Mutating a nanobody against a RelE/StbE family toxin

The target was a bacterial mRNA interferase toxin of the RelE/StbE family, from a type II toxin-antitoxin system.

Target sequence: MIKVVFTPHFRKSYKKLVKNSEKLKSVIHEKLKLFERNPLDPSLKNHNLKGKLKGYRAIVIGYDLRAIFRCEDEIVIFFDIGTHDEVYGG

Starting nanobody, numbered sequentially rather than by an antibody scheme: EVQLVESGGGLVQTGDSLRLSCAASGSTSGINIMAWFRQAPGKQRELVARVNWLGFTNYADFAKVRFTISRDTAKQTVYLQMSSLRPEDTAVYYCAVLDETRYYWGQGTQVTVSS

Backbone model:
């Protein structure tokens, strides 16, 4: 079972997103739990990122939301979560 | 640095319940995963349960039914509720935390389950 950890930046972004939305919190939790069980599940659309984010991967949470991560051995480190523009834009 | 203090261990009878506590202090804002491990005499240390920053739990097969891990983020404390204890649960129970990259370990608390 992989270990999933979250950077301070991810935590800040997450708190902002879920502040007033239990529905969005549930969607995020559902996808991240699915990631823990099967990170390659097709619905996650897990893929490598390019350009300035080369070396990172992303999964689709839902709506316009992405979560960005890297793998180090048995640890997966999530760095950010947000809309396409928020996480890929600069 | 993170310091961990376990408590709640002791001698109990088969069938009893016991609640372990572990309080984290120091640089606790970076804690991601809190966990319980155990080590019986002559055996390797093994995971009992862990809980991540979002509250997702993972249990060893032997613990799935009888043990419950929980976390109080405000107190930076992790608990292990153990029910229906058996003599094979006799071990030193260790609290552990993982920030992003480093593990920190408590000194352990003895749980002894008599027949």
């Amino acid at each position: 079972m992989i270990k999933v950890v979250f950077t301070p930046h991810f935590r800040k972004s997450y708190k902002k997103l879920v502040k007033n939305s239990e529905k969005l919190k549930s969607v995020i939790h559902e996808k991240l739990k699915l990631f823990e069980r099967n990170p390659l599940d097709p619905s996650l659309k897990n893929h490598n990122l390019k350009g300035k984010l080369k070396g990172y991967r992303a999964i689709v949470i839902g709506y316009d939301l992405r979560a960005i991560f890297r793998c180090e051995d048995e640890i997966v480190i999530f760095f950010d979560i947000g809309t396409h523009d928020e996480v890929y834009g600069g | 640095e993170v310091q961990l203090v376990e408590s709640g261990g002791g001698l109990v009878q088969t069938g009893d319940s016991l609640r372990l506590s572990c309080a984290a202090s120091g640089s606790t804002s970076g804690i991601n995963i809190m966990a319980w491990f155990r080590q019986a005499p002559g055996k390797q240390r093994e995971l009992v349960a862990r809980v991540n920053w979002l509250g997702f739990t993972n249990y060893a097969d032997f613990a799935k039914v009888r043990f419950t891990i929980s976390r109080d983020t405000a107190k930076q404390t992790v608990y292990l509720q153990m029910s229906s204890l058996r003599p094979e649960d006799t071990a030193v129970y260790y609290c552990a935390v993982l920030d992003e990259t480093r593990y920190y370990w408590g000194q352990g608390t003895q749980v002894t389950v008599s027949s």

All structures and outcomes came from computational prediction, not from experiment.

1. The first variant, G30->N + Y103->L, was a poorer predicted binder than the starting design. In CDR1, N30 hydrogen-bonded to target R11, as the glycine backbone had. In CDR3, Y103 had rested against target K3, whereas leucine found no steady partner. That loss was a plausible cause, although the mutations were not separated.

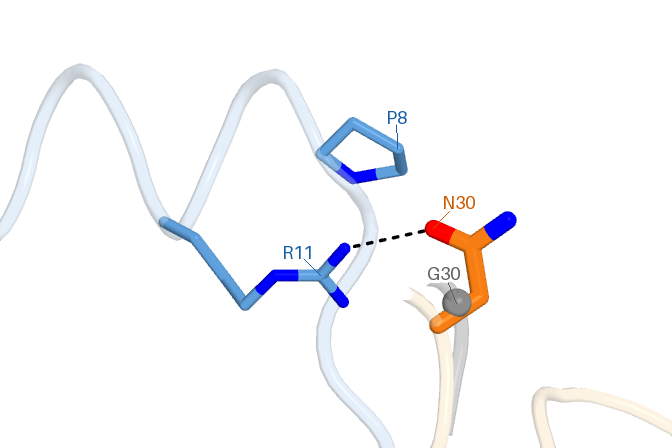
G30->N beside target P8 and R11, with the old side chain gray, the new one orange and target residues blue. Here and below, any dashes link polar atoms that lie close in one sampled model; the text follows the consensus of the predictions, so the two can differ.

2. With G30->Y + W53->E, predicted affinity decreased sharply. W53, in CDR2, had lain against target F6, R11, Y14 and K15, and the variant could not be placed reliably. Despite the nearby positive charges, glutamate may have been no substitute for a broad aromatic ring, though the bulky tyrosine could also have interfered.

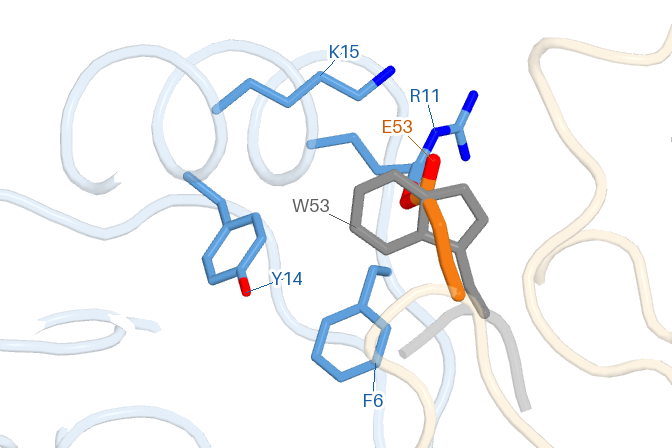
W53->E among target F6, R11, Y14 and K15.

3. The single mutation N52->L ranked far lower than the starting design. This CDR2 asparagine had only grazed target V4, F6 and E36, yet its replacement left no dependable binding geometry. Such light contacts did not explain the loss; perhaps the loop needed a small polar residue here.

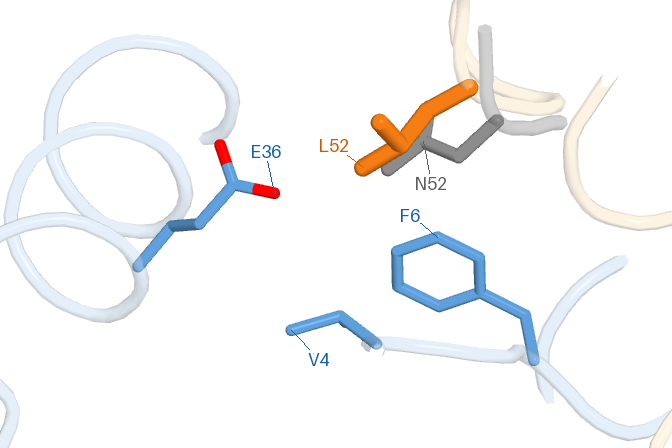
N52->L near target V4, F6 and E36.

4. L54->K + N58->F made the nanobody much less likely to bind, by the model. In CDR2, L54 had packed against target F6 and Y14, and N58 against target M1. The variant's placement was uncertain. Burying a charge against aromatic rings would probably be costly, but the phenylalanine may have shared the blame.

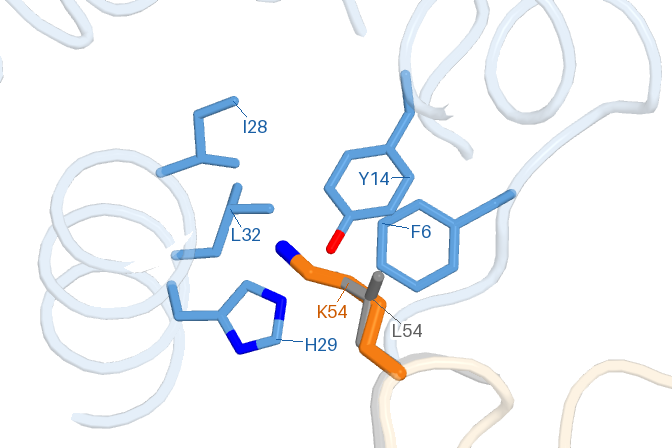
L54->K, laid onto the earlier design's pose, with target F6, Y14, I28, H29 and L32.

5. S29->A left predicted affinity essentially unchanged, and the starting design remained the running best. This CDR1 residue hydrogen-bonded to target R11 through its backbone both before and after, which suggested that the serine hydroxyl was dispensable.

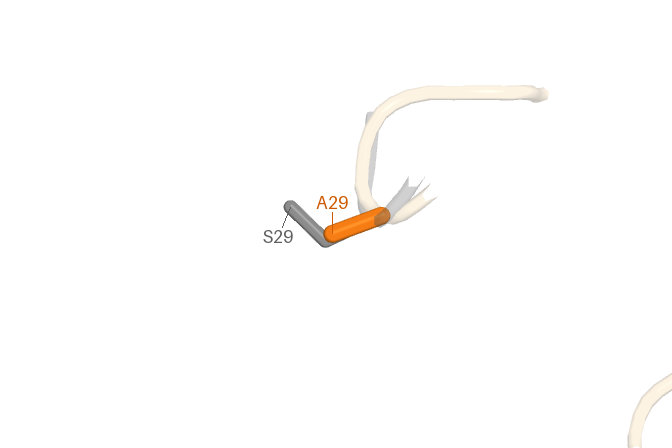
S29->A, with no target residue close enough to be drawn.

6. R50->L gave a better predicted binder and became the running best. The CDR2 arginine had hydrogen-bonded to the backbone of target M1 and I2, but held its positive charge near target K3. Leucine instead packed against M1, as framework L47 now did. Binder N52 and N58 gained hydrogen bonds to target E36, while S29 and G30 lost theirs to target R11. Relief of repulsion and added nonpolar contact probably outweighed the lost bonds.

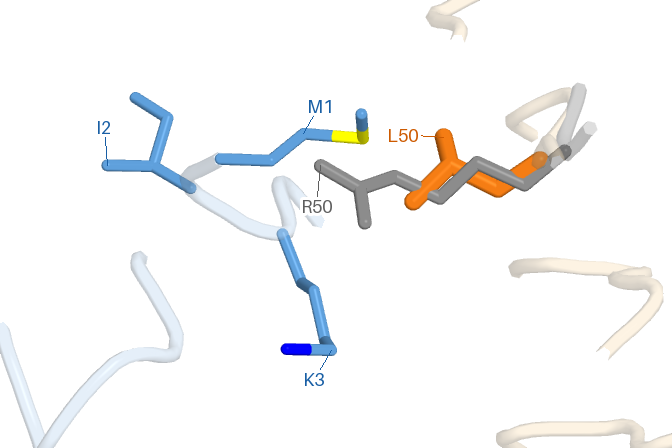
R50->L beside target M1, I2 and K3.

7. W53->L + Y103->W was expected to be a much weaker binder than the new running best. L53 still reached target F6 and R11 but no longer Y14 or K15, while W103 preserved the contact with target K3. The shrunken footprint at position 53 seemed the likelier cause, although neither mutation was tested alone.

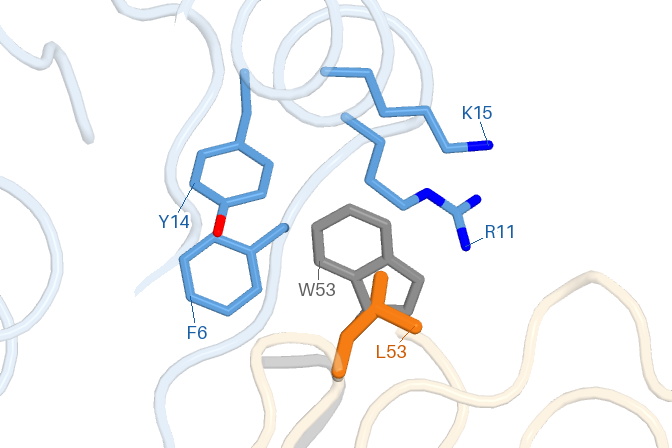
W53->L facing target F6, R11, Y14 and K15.

8. Predicted affinity decreased greatly with L54->V. Valine kept the contact with target F6 but lost that with Y14. Since both side chains are nonpolar, the position appeared to require leucine's reach as well as its hydrophobicity.

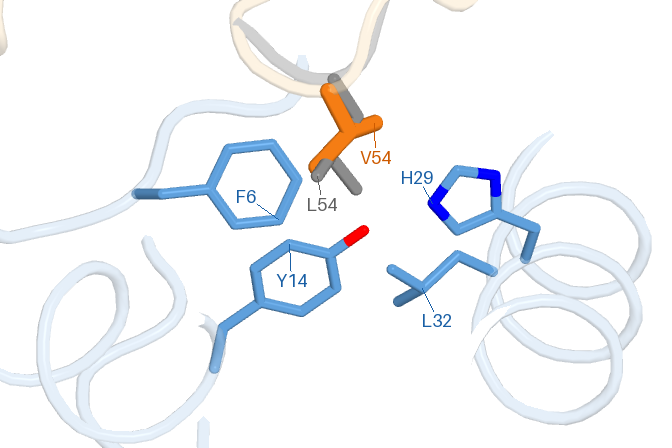
L54->V with target F6, Y14, H29 and L32.

9. F56->E + T101->S ranked far lower, and no convincing complex emerged. F56, in CDR2, had covered target H29, L32 and K33 along a helix, whereas T101, in CDR3, had merely brushed target E72, I75 and I77. Trading the ring for a negative charge near target L32 and E36 was presumably the more damaging change.

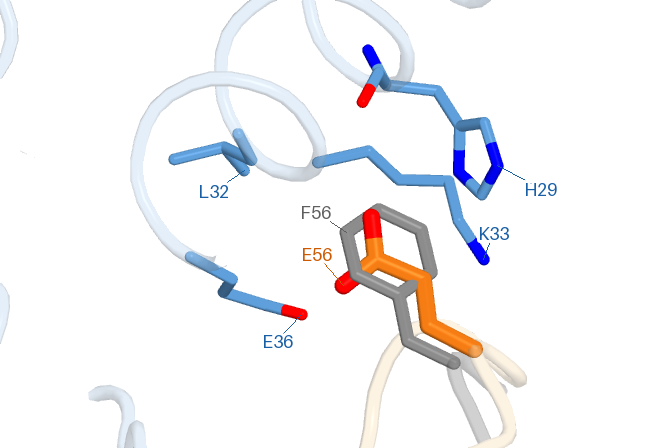
F56->E against target H29, L32, K33 and E36.

10. L50->R + N58->D produced a poorer predicted binder. Restoring arginine brought back the like-charge pairing with target K3, and binder L47 lost its contact with target M1. D58 still touched M1 but lacked asparagine's hydrogen bond to target E36, itself an acid. Either charge mismatch could have contributed.

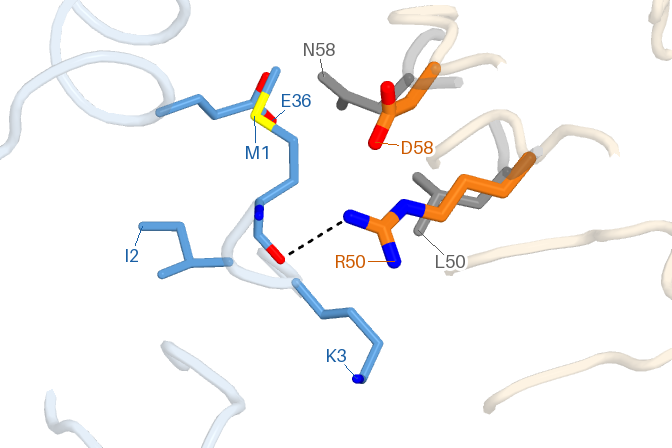
L50->R + N58->D near target M1, I2, K3 and E36.

11. By the model, F56->I + L98->A was much less likely to bind. The variant had no reliable orientation on the target. It had shed hydrophobic bulk at separate sites: F56 had met target H29, L32 and K33, and L98, in CDR3, had met target V5 and I75. This round alone could not apportion the loss.

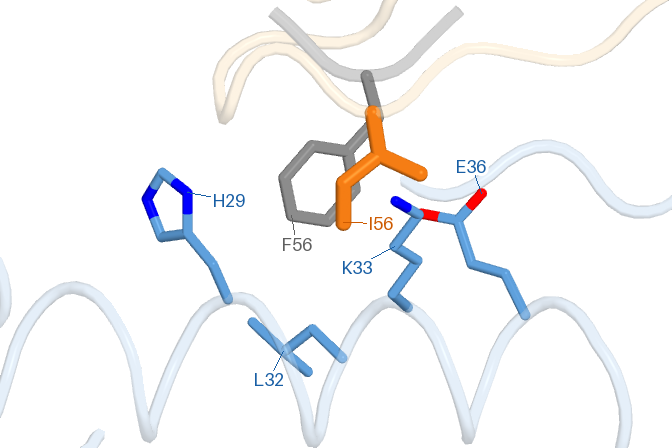
F56->I beside target H29, L32, K33 and E36.

12. N32->S + F56->L was a far poorer predicted binder, with no trustworthy placement. N32, in CDR1, had packed against target V5 and F6 and hydrogen-bonded to the F6 backbone. Serine may have been too short to do the same, and leucine may have fitted the target helix less well than the flat ring of F56.

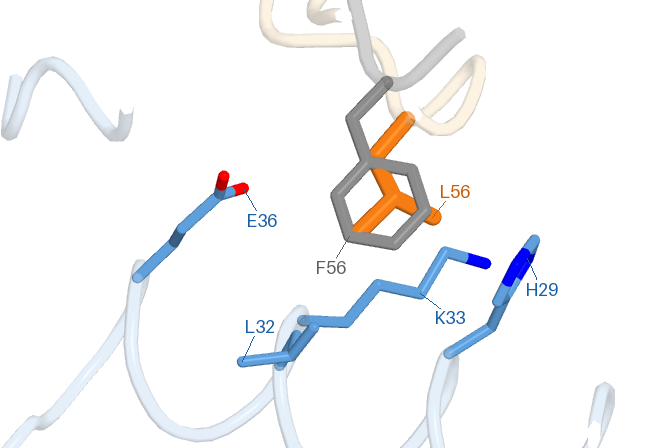
F56->L facing target H29, L32, K33 and E36.

13. Predicted affinity decreased with L98->V + E100->S. Neither new CDR3 residue held a steady contact. Because L98 had packed against target V5 and I75, whereas E100 had only skimmed the surface around target T7, shortening the leucine was the more probable cause.

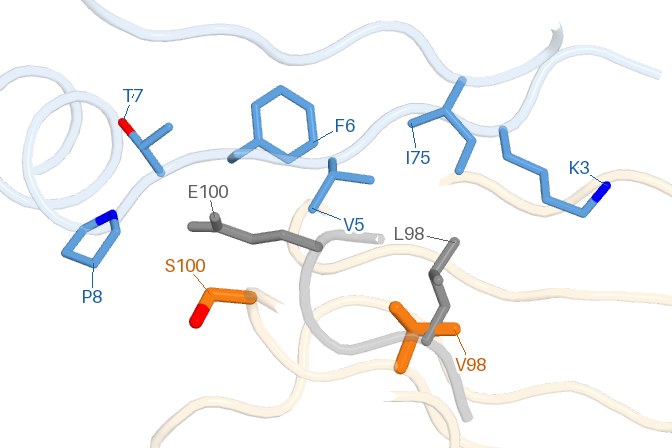
L98->V + E100->S with target K3, V5, F6, T7, P8 and I75.

14. L98->D ranked far lower, and the model could no longer settle on a complex. A short, charged side chain had replaced the leucine facing target V5 and I75. Those nonpolar strand residues presumably offered nothing to repay the cost of stripping water from a carboxylate.

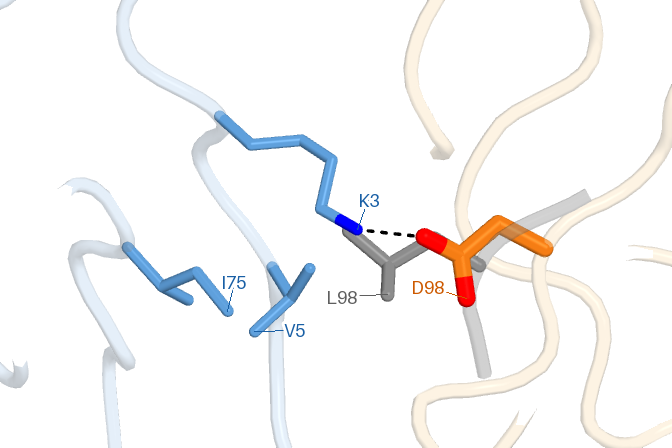
L98->D near target K3, V5 and I75.

15. On its own, F56->I was expected to be a weaker binder. Isoleucine retained target L32 and K33 and picked up E36, but lost H29. New contacts from binder N52 to target F6 and binder L54 to target L32 apparently did not make up for the ring. The decline was smaller than in round 11, implying that L98->A had added to the damage there.

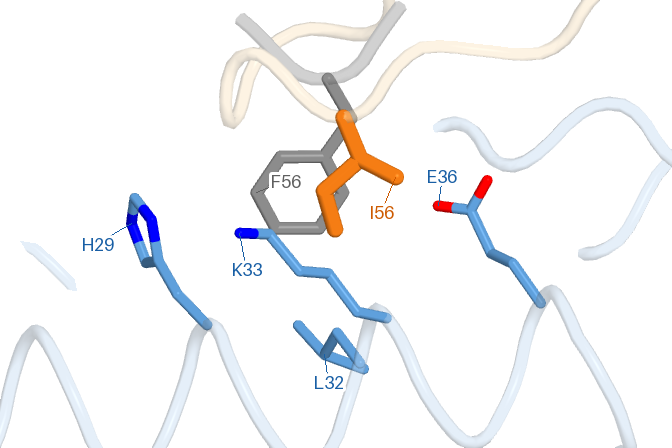
F56->I among target H29, L32, K33 and E36.

16. Predicted affinity increased with T57->K + E100->R, and both mutations were carried forward. Position 57, in CDR2, had no lasting target contact before or after. Unlike the loosely engaged glutamate, R100 packed against target I77 and F79, while binder S29, I31 and N32 regained hydrogen bonds to target R11. Arginine's reach offered an explanation, but an indirect contribution from K57 could not be excluded.

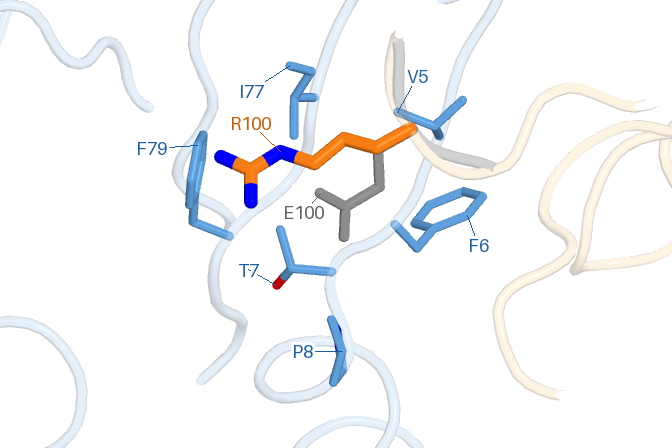
E100->R with target V5, F6, T7, P8, I77 and F79.

17. G30->A + Y103->M ranked far below this running best. Alanine, like glycine, made only glancing contact with target R11. Methionine scarcely reached target K3, against which the tyrosine had packed, and binder N32 lost its packing against target F6. The missing ring, a CDR1 strained by losing glycine, or both may have been responsible.

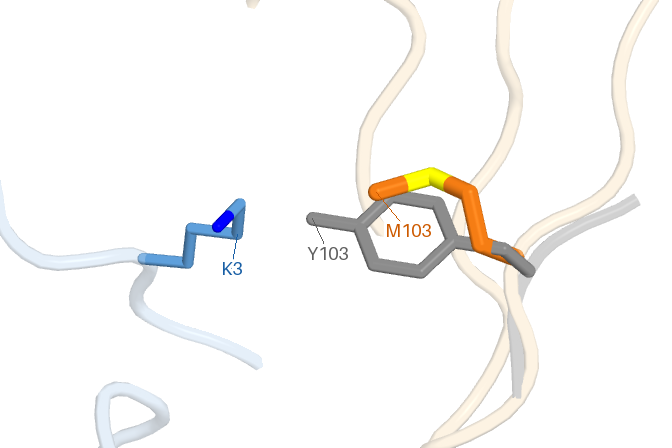
Y103->M beside target K3.

18. G30->N + R100->L was expected to be a stronger binder, and both mutations were kept. N30 formed a backbone hydrogen bond to target R11, although binder I31 and N32 lost their bonds to it. L100 exchanged arginine's contacts with target I77 and F79 for V5 and T7, plausibly a good fit for a compact nonpolar side chain. Neither mutation could be credited alone, but the result hinted that Y103->L had been the liability in round 1.

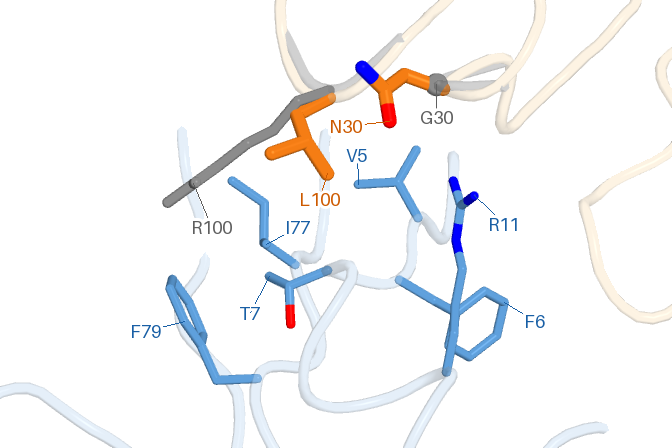
G30->N + R100->L with target V5, F6, T7, R11, I77 and F79.

The best design overall came from round 18. It carried G30->N + R50->L + T57->K + E100->L relative to the start, ranked far higher, and had a confidently predicted interface.

Final sequence: EVQLVESGGGLVQTGDSLRLSCAASGSTSNINIMAWFRQAPGKQRELVALVNWLGFKNYADFAKVRFTISRDTAKQTVYLQMSSLRPEDTAVYYCAVLDLTRYYWGQGTQVTVSS

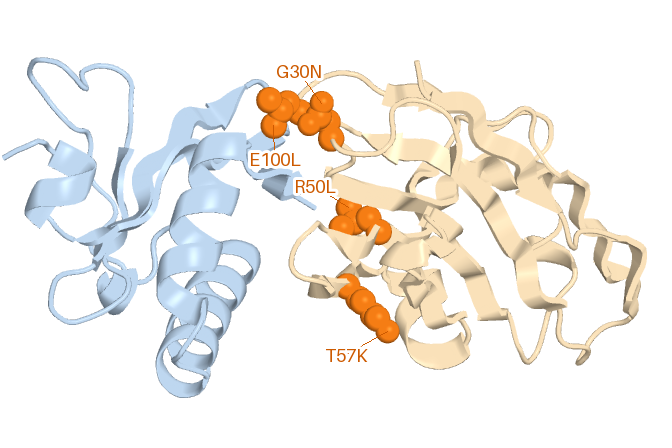
The final complex, with the target pale blue, the binder pale orange and side chains that differ from the start as orange spheres.

Taken together, the predictions favored a hydrophobic CDR2 with sufficient reach: a large aromatic at 53 against target F6, R11, Y14 and K15, leucine at 54 spanning target F6 and Y14, and phenylalanine at 56 along the target helix bearing H29 and L32. They also favored leucines at 50, against target M1, and at 98 and 100, around target V5. Single mutations supported the choices at 50, 54, 56 and 98, whereas those at 53 and 100, and tyrosine at 103 against target K3, rested on paired changes.

Around this core, the preferred design kept polar residues: CDR1 hydrogen-bonded to target R11 and the F6 backbone, binder N58 bonded to target E36, and binder N52 did not tolerate leucine despite its light contacts. The predictions argued against a positive charge at 50 beside target K3, and against smaller or charged side chains at binder positions 53, 54, 56 and 98.